# A helical minibinder against a putative 3-methyladenine DNA glycosylase

The target is a putative 3-methyladenine DNA glycosylase, or possibly one domain of it, and the binder has 63 residues.

Target sequence: MKLPRTFYRERDALVGARELIGKGLFTSIDGVRTAGIITETEAYLGVHDRASHASGGRRTARNEVMYAAGGVAYVYLCYGIHHLFNVVVMEKDEPQAVLIRAIHPLDGKGTMLARRGSKTLTTGGPGTLTQALGIRTDHNGEDLTGQRIWLEDIGVKVTKQDLIVGPRVGVDYAGEDALLPYRFRIAPSQLLR

Starting binder: DKLETYKRHLKQFLHFLRMALKYKAQGHDSDEINKYIADEIREIKETLRAIKKQKAEDKKKKQ

Computed backbone of the complex, before any changes:
């Protein structure tokens, strides 16, 4: 079942990051449908989060999408080489987002492999999953209740005990906030049980 | 504190710039990475201006 607009607008990034584990991330890009099950997320809590692009109320051309009402994609080219896909949550002017860091392939594996250009299909990293799914910067601002990029409850049951919680990756510049337990994962074996 | 906030922003932008320069040196030399580097340099310059302005304001408060 496609996630309704209220899913994105009525929960903060922490709740969103936990609840997105086990959801399907679907793309219909270049005429081909691909999908993966979300297995790793990170929460970015906006103006009070030193790891967030919106830390301290910062608002730039790059991060303007974070300030939109929830239910849109925030896609940017990190370090100039990695497309990163974020789900914007909360109401307008509350710049919270959930970074999708890993998926388990669900549909369109042949297309994913071709997009990745590798011998084996790997989607366990934030740049590898976007490449597999065909997500690029021209999808920045995409309405996640639409038909190009969307998320679904696909019936995968994830309990609190299934979740592995820890600090976020690559945010040492955030000082003490780098230690906050804002990264959530599930082992792919737990998805298959 | 605004000054500490701007210093944290600067630290973040410097991190992004260092990583982009690292990847460029490793052979990822493209129009995309060069634009990213230029954008990060612009953000750093804007942040330095904000720091300079905030220091001047703080100095006035000590008069």
């Amino acid at each position: 079942m496609k996630l309704p607009r209220t899913f994105y607008r009525e929960r903060d990034a922490l709740v969103g990051a936990r609840e997105l584990i086990g959801k399907g991330l679907f793309t219909s890009i270049d005429g081909v449908r691909t999908a993966g099950i979300i297995t790793e997320t990170e929460a970015y809590l906006g103006v009070h989060d030193r790891a967030s692009h919106a830390s301290g109320g910062r608002r730039t051309a790059r991060n303007e999408v974070m300030y939109a009402a929830g239910g849109v994609a925030y896609v940017y080219l990190c370090y100039g080489i990695h497309h990163l896909f974020n789900v914007v949550v909360m109401e307008k002017d509350e710049p919270q987002a959930v970074l999708i860091r890993a998926i388990h392939p669900l549909d369109g594996k042949g297309t994913m492999l071709a997009r990745r250009g590798s011998k084996t299909l790997t989607t366990g990293g934030p740049g590898t999953l976007t490449q597999a799914l065909g997500i690029r910067t021209d999808h920045n601002g995409e309405d996640l209740t639409g038909q190009r990029i969307w998320l679904e409850d696909i019936g995968v049951k994830v309990t609190k005990q299934d979740l592995i919680v820890g600090p976020r990756v690559g945010v040492d510049y955030a000082g003490e906030d780098a230690l906050l337990p804002y990264r959530f994962r599930i082992a792919p074996s737990q998805l298959l049980r | 504190d605004k000054l500490e906030t701007y210093k944290r922003h600067l630290k973040q932008f410097l991190h992004f710039l260092r990583m982009a320069l690292k990847y460029k040196a490793q052979g990822h030399d493209s129009d995309e990475i060069n634009k990213y580097i230029a954008d990060e340099i612009r953000e750093i310059k804007e942040t330095l201006r904000a720091i300079k302005k905030q220091k001047a304001e703080d100095k006035k408060k000590k008069q």

The binder lays two helices across a surface made largely of loops. On helix 1, R8, H9, Q12 and F13 face the target's R50–R58 stretch, with Q12 also reaching Y173, while H15, F16, M19, A20 and Y23 gather around the target's Y79. Helix 2 runs past target residues L77–G80, and its E40 pairs with the target's R62.

All structures and outcomes here are computed by a structural model, so they are plausible but untested by experiment. Each mutant is built on the running best, initially the starting design, and compared with it.

## R8Y and Q12R

On helix 1, the binder's R8 lies against the target's R50, placing like charges together. Q12 hydrogen-bonds to the target's R58 and touches Y173. The pair of swaps is predicted to be beneficial and becomes the running best.

Y8 rests against R50 and A174, while R12 meets H53 and Y173, although it sits near the positive R58. Elsewhere, the binder's E43 gains a salt bridge to R62, and F16 loses touch with H53 and Y173. Replacing a repulsive charge with an aromatic ring may help, but neither swap can be credited alone.

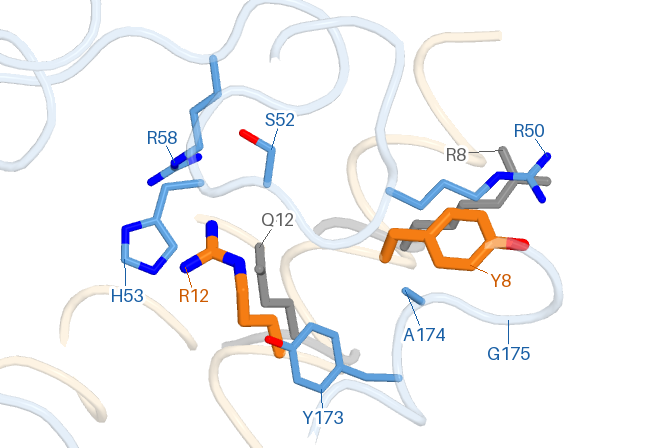
R8Y and Q12R near target residues R50, H53, R58, Y173 and A174, with old side chains gray, new ones orange and the target's residues blue. In every panel, a dashed line is a polar contact in that particular model; a bond that most other predictions lack is treated as absent in the text.

## F13G

The binder's F13, on helix 1, leans on the target's R58. The calculation disfavors glycine here. G13 makes no lasting target contact, and the binder's H15 loses some contact with Y79, though F16 regains Y173. Glycine probably costs both the surface that supports the arginine and some helix stability.

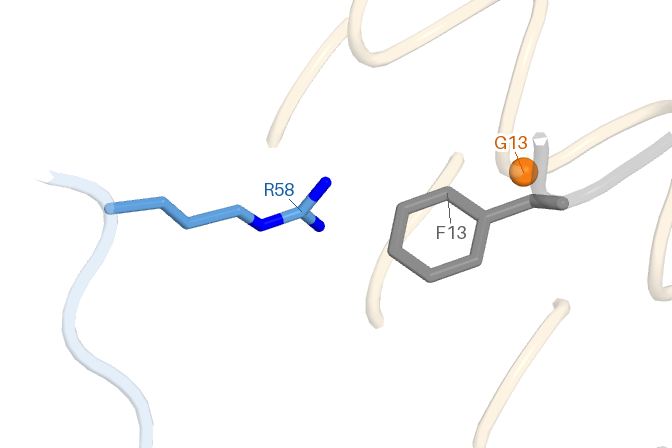
F13G beside the target's R58.

## E43M

On helix 2, the binder's E43 forms salt bridges with the target's R58 and R62. Methionine is predicted to be strongly deleterious, and the model can no longer place the binder reliably. A neutral side chain cannot balance these arginines, which suggests that the charge matters.

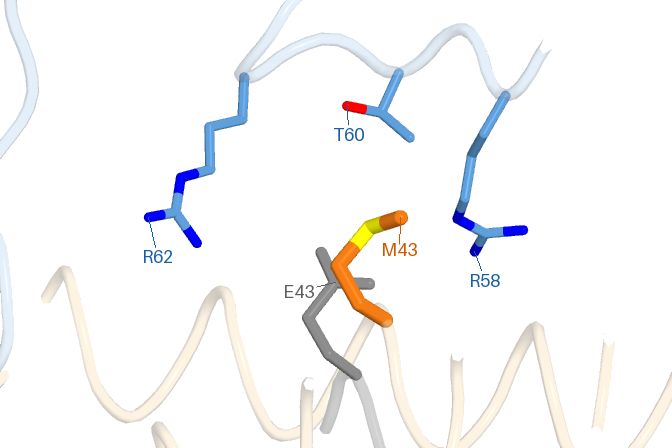
E43M with target residues R58, T60 and R62.

## F16Y and Y36D

The binder's F16, on helix 1, touches the target's Y79. Y36, on helix 2, covers L77 through G80 and hydrogen-bonds to the backbone of Y79. Together the swaps are strongly disfavored by the calculation, and the binding mode becomes uncertain. Aspartate would remove a broad aromatic contact, and the added hydroxyl at 16 might be hard to accommodate, but their effects cannot be separated.

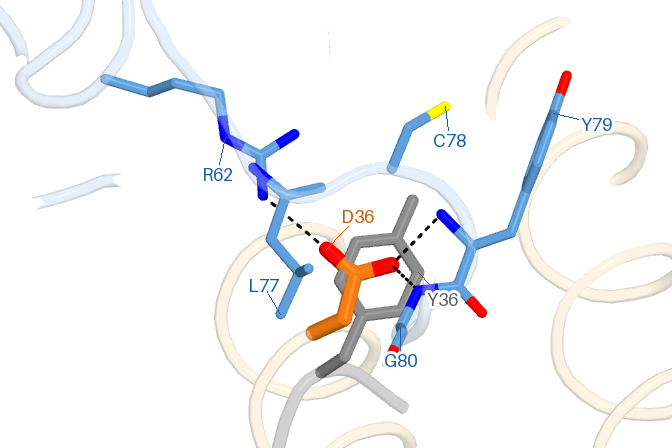
The Y36D swap with target residues R62 and L77–G80.

## Y36L

Here the binder's Y36, with its hold on the target's L77–G80, changes alone. Leucine is predicted to be highly deleterious, leaving no trustworthy arrangement of the complex. Hydrophobicity is apparently insufficient: leucine lacks both the flat ring and a hydroxyl to offer the target's backbone.

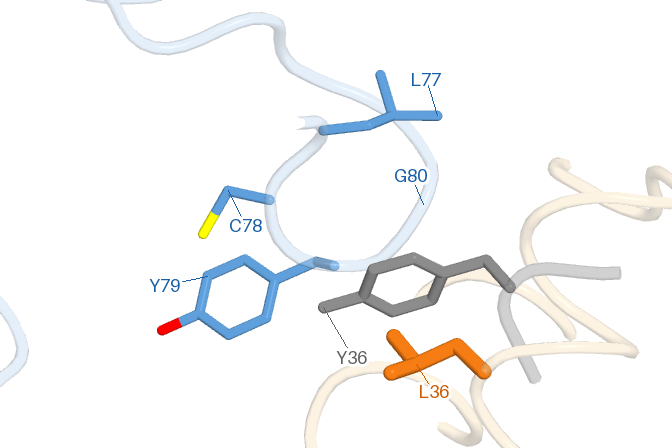
Y36L beside target residues L77, C78, Y79 and G80.

## F13L and E40L

The binder's F13 supports the target's R58, and E40, on helix 2, makes a salt bridge with R62. The calculation heavily disfavors the double leucine mutant and finds no dependable position for it. The loss of the ring, the charge or both could be responsible.

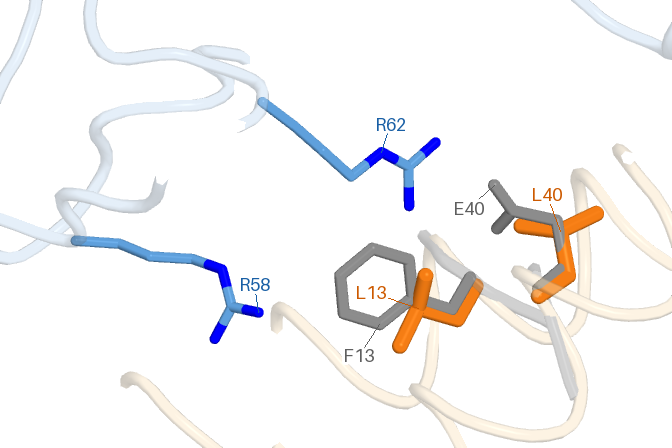
F13L and E40L, overlaid on the running best's pose, with the target's R58 and R62.

## I33E

On helix 2, the binder's I33 sits against the target's G80. Glutamate is predicted to be severely deleterious, and the docking is unresolved. Because glycine has no side chain, a neighbor comes close to its backbone, where a carboxylate would probably shed water without finding a compensating charge.

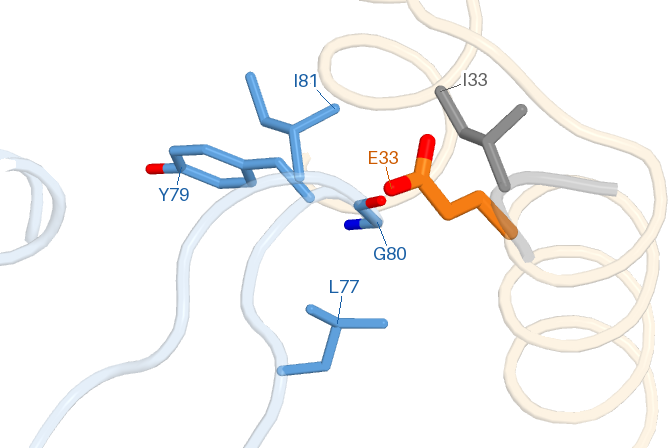
I33E, overlaid on the running best's pose, with target residues L77, Y79, G80 and I81.

## E32D

The binder's E32, early in helix 2, touches the target's L77. Shortening it to aspartate is strongly disfavored by the calculation. D32 still touches L77, although the binder's Y36 no longer does. These small contact changes do not explain so large a penalty; aspartate's lower helix propensity may contribute.

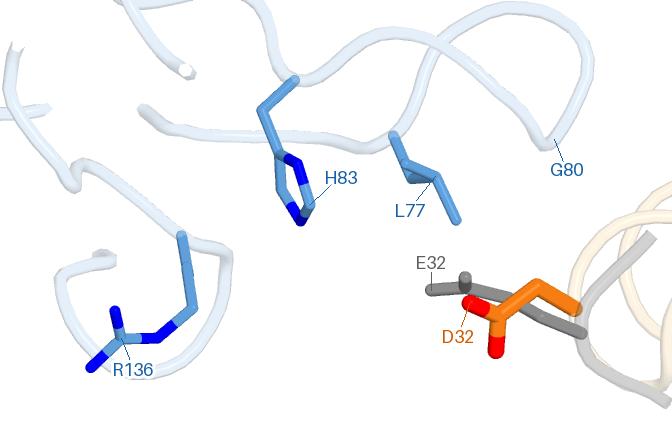
E32D with target residues L77, G80, H83 and R136.

## E40R and E43F

The binder's E40 pairs with the target's R62, and E43 with both R58 and R62. Replacing them together is predicted to be very deleterious, with no reliable complex emerging. The mutant removes both acids and brings a positive charge toward the arginines. That is consistent with E43M, though it does not isolate the role of E40.

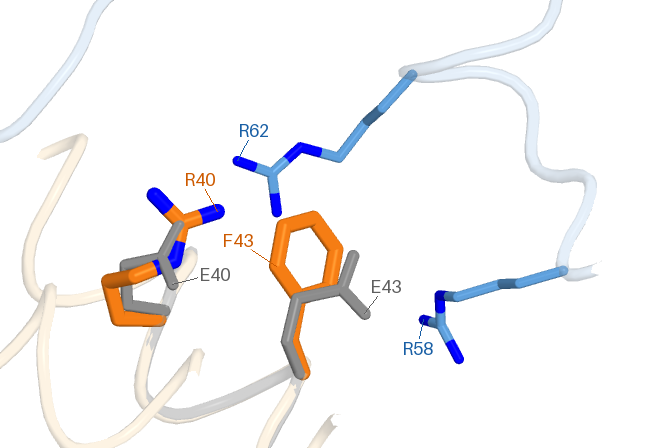
E40R and E43F, overlaid on the running best's pose, with the target's R58 and R62.

## F16I and I33K

The binder's F16 and I33 contact the adjacent target residues Y79 and G80, respectively. This combination is sharply disfavored by the calculation, and its placement is uncertain. Lysine, like glutamate before it, may put a charge where a nonpolar group fits, but the loss of the ring at 16 could also count.

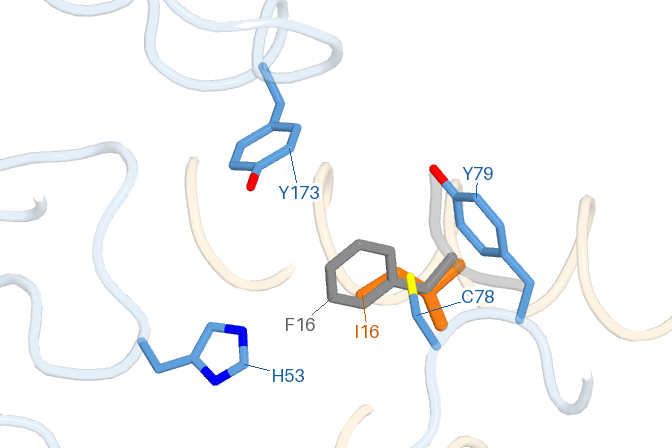
The F16I swap with target residues H53, C78, Y79 and Y173.

## A20G

On helix 1, the methyl group of the binder's A20 meets the target's Y79. Removing it is predicted to be deleterious. G20 only grazes Y79, and the binder's Y36 loses its contact with L77. The methyl probably fills a small space beside the ring, and alanine also supports a helix better than glycine does.

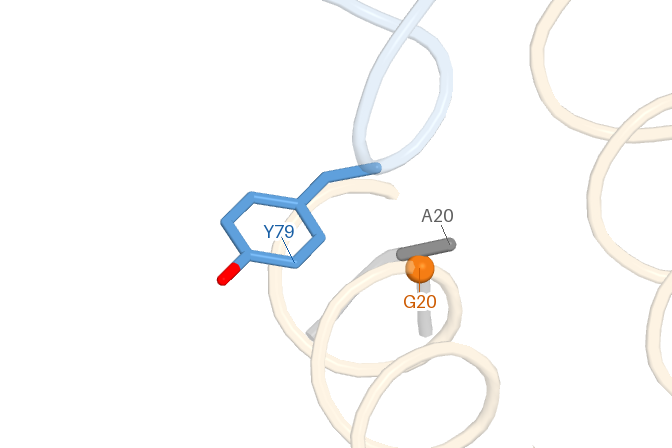
A20G beside the target's Y79.

## A20P

The same alanine, next to the target's Y79, now becomes proline. The calculation strongly disfavors this swap and cannot settle on a binding geometry. Proline lacks the amide hydrogen needed within a helix, so it likely distorts the segment that cradles Y79.

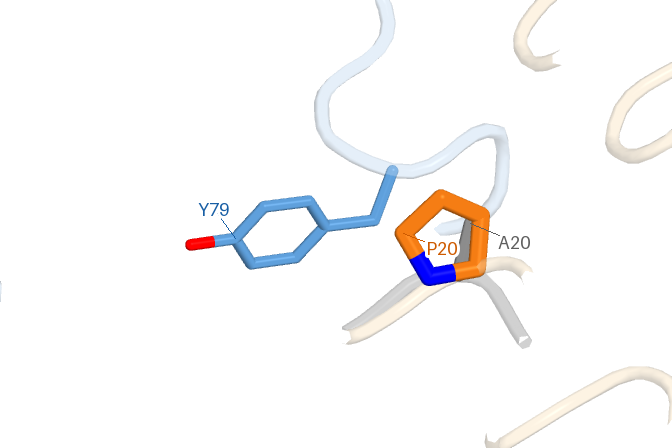
A20P beside the target's Y79.

## H9D

The binder's H9, on helix 1, hydrogen-bonds to the backbone of the target's S55 and rests against S55 and R58. Aspartate is predicted to be neutral and is not carried forward. D9 trades those contacts for a salt bridge with R58, while the binder's R12 loses H53 and Y36 loses L77. The new charge pair seems roughly to repay what is lost.

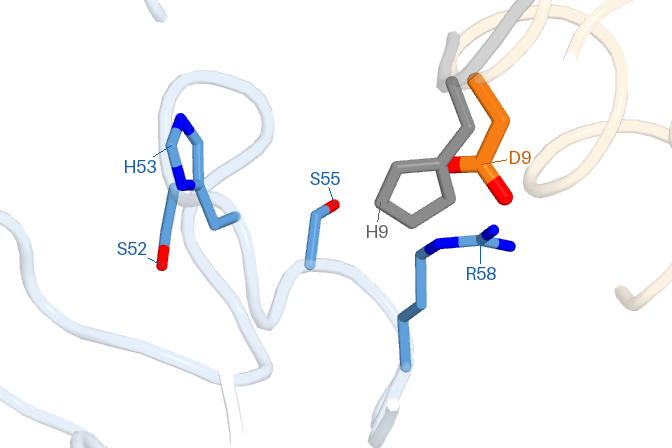
H9D with target residues S52, H53, S55 and R58.

## K11M

On helix 1, the binder's K11 only brushes the target's Y173. Methionine is favored by the calculation, and this mutant becomes the running best. M11 makes equally marginal contact, so the interface does not explain the gain. One possibility is that the lysine-rich binder benefits from carrying less positive charge toward a site lined with arginines.

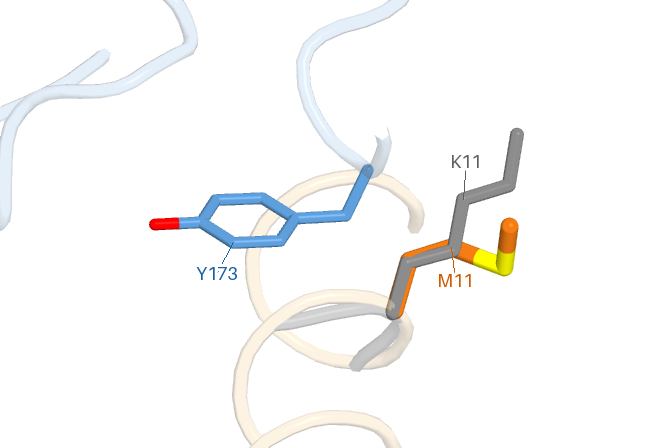
K11M near the target's Y173.

## Y8E

The binder's Y8 lies against the target's R50 and A174. A swap to glutamate is predicted to be deleterious. E8 keeps touching R50 and forms a salt bridge with it, but loses A174. Other contacts shift: the binder's H9 and T47 gain hydrogen bonds to R58, while H9 loses some contact with S55, and H15 with Y79. An exposed salt bridge seems to be worth less here than a ring spanning two target loops.

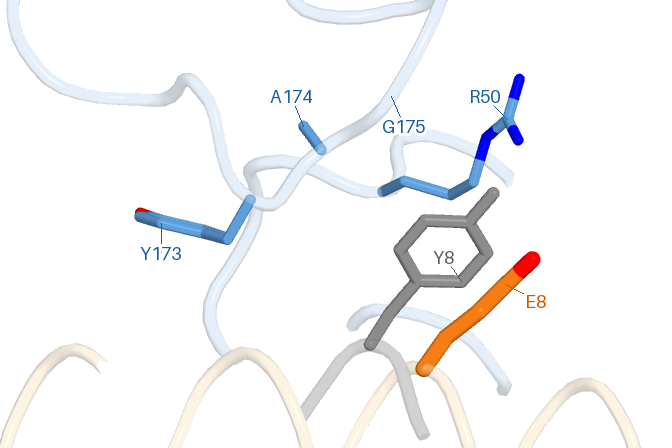
Y8E with target residues R50, Y173, A174 and G175.

## R12I and Y36I

The binder's R12 touches the target's H53 and Y173, close to R58, while Y36 covers L77–G80 and bonds to the Y79 backbone. The calculation strongly disfavors the two isoleucines, yielding no credible docking. Given Y36L, losing the tyrosine could be enough, so little can be concluded about position 12.

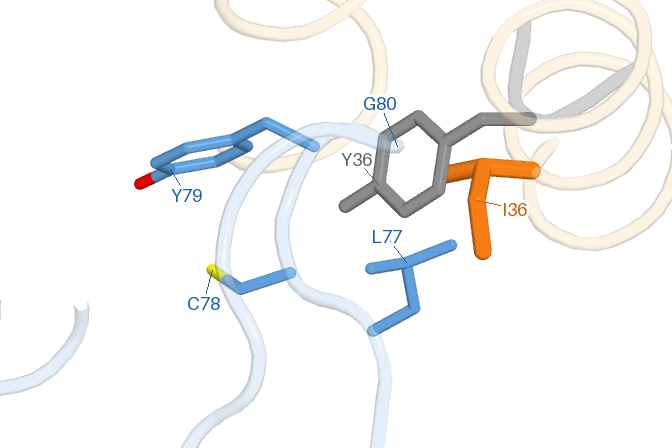
The Y36I swap with target residues L77, C78, Y79 and G80.

## H9S

The binder's H9, which bonds to the target's S55 backbone and touches R58, is exchanged for serine. This mutant is predicted to be deleterious. S9 holds no steady target contact, and the binder's E32 loses L77. Serine is probably too short to reach S55 and, unlike aspartate, has no charge with which to attract R58.

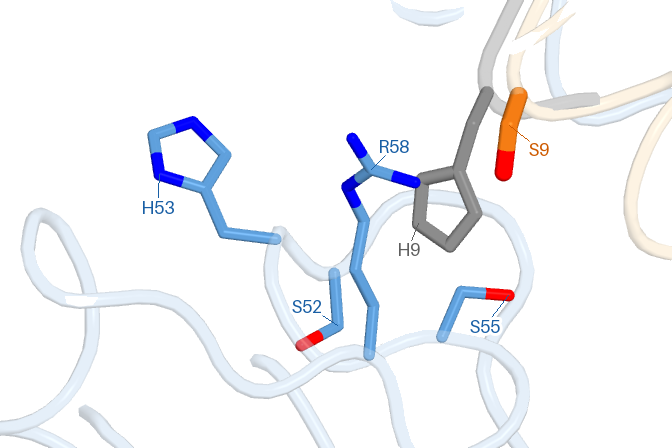
H9S with target residues S52, H53, S55 and R58.

## H9Q

Glutamine takes the place of the binder's H9 beside the target's S55 and R58. The swap is predicted to be beneficial and gives the new running best.

Q9 preserves the hydrogen bond to the S55 backbone and adds one to R58, against which it still rests. The binder's F16 regains H53 and Y173, and T47 bonds to R58, although E43 loses its bridge to R62 and Y36 its contact with L77. Glutamine's long side chain, whose amide both donates and accepts hydrogen bonds, appears to serve S55 and R58 together, whereas aspartate engages only R58 and serine neither.

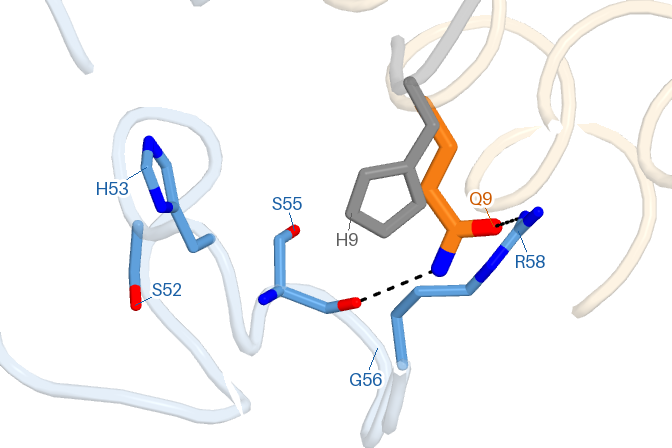
H9Q with target residues S52, H53, S55, G56 and R58.

## The resulting design

The best design overall carries R8Y, H9Q, K11M and Q12R, all on helix 1. The calculation strongly favors it over the start and models its interface with confidence.

Final binder: DKLETYKYQLMRFLHFLRMALKYKAQGHDSDEINKYIADEIREIKETLRAIKKQKAEDKKKKQ

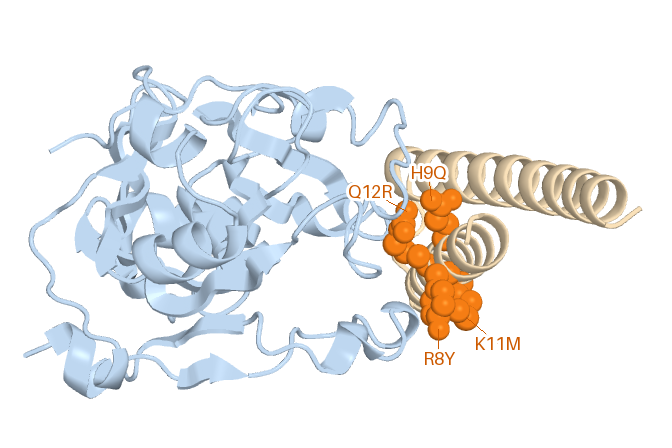
The whole final complex, with the target pale blue, the binder pale orange and side chains that differ from the start as orange spheres.

## What this target wants from a binder

The predictions favor a close, largely nonpolar fit around the target's Y79 and G80. The binder should offer tyrosine at 36 for its broad face and backbone hydrogen bond, a nonpolar residue such as isoleucine at 33, and alanine at 20. H15, M19 and Y23 also surround Y79 but are untested. F16, which finally rests on H53 and Y173, is changed only in double mutants.

Around the target's arginines, the predictions favor a mixture of acids, amides and rings. Glutamate at binder position 43 pairs with R58, and E40 with R62, though E40 is never changed alone. Glutamine at 9 links S55 to R58, phenylalanine at 13 supports R58, and tyrosine at 8 spans R50 and A174. R12 is favored in combination with Y8. Methionine is preferred to lysine at 11, and glutamate to aspartate at 32, for reasons the contacts leave open.

The calculation argues against glycine at 13 or 20, proline at 20, serine at 9, a charge at 33, an aliphatic replacement for Y36 and removal of the acid at 43. Adding an acid beside a target arginine brings no predicted gain at 8 or 9, where it displaces other contacts.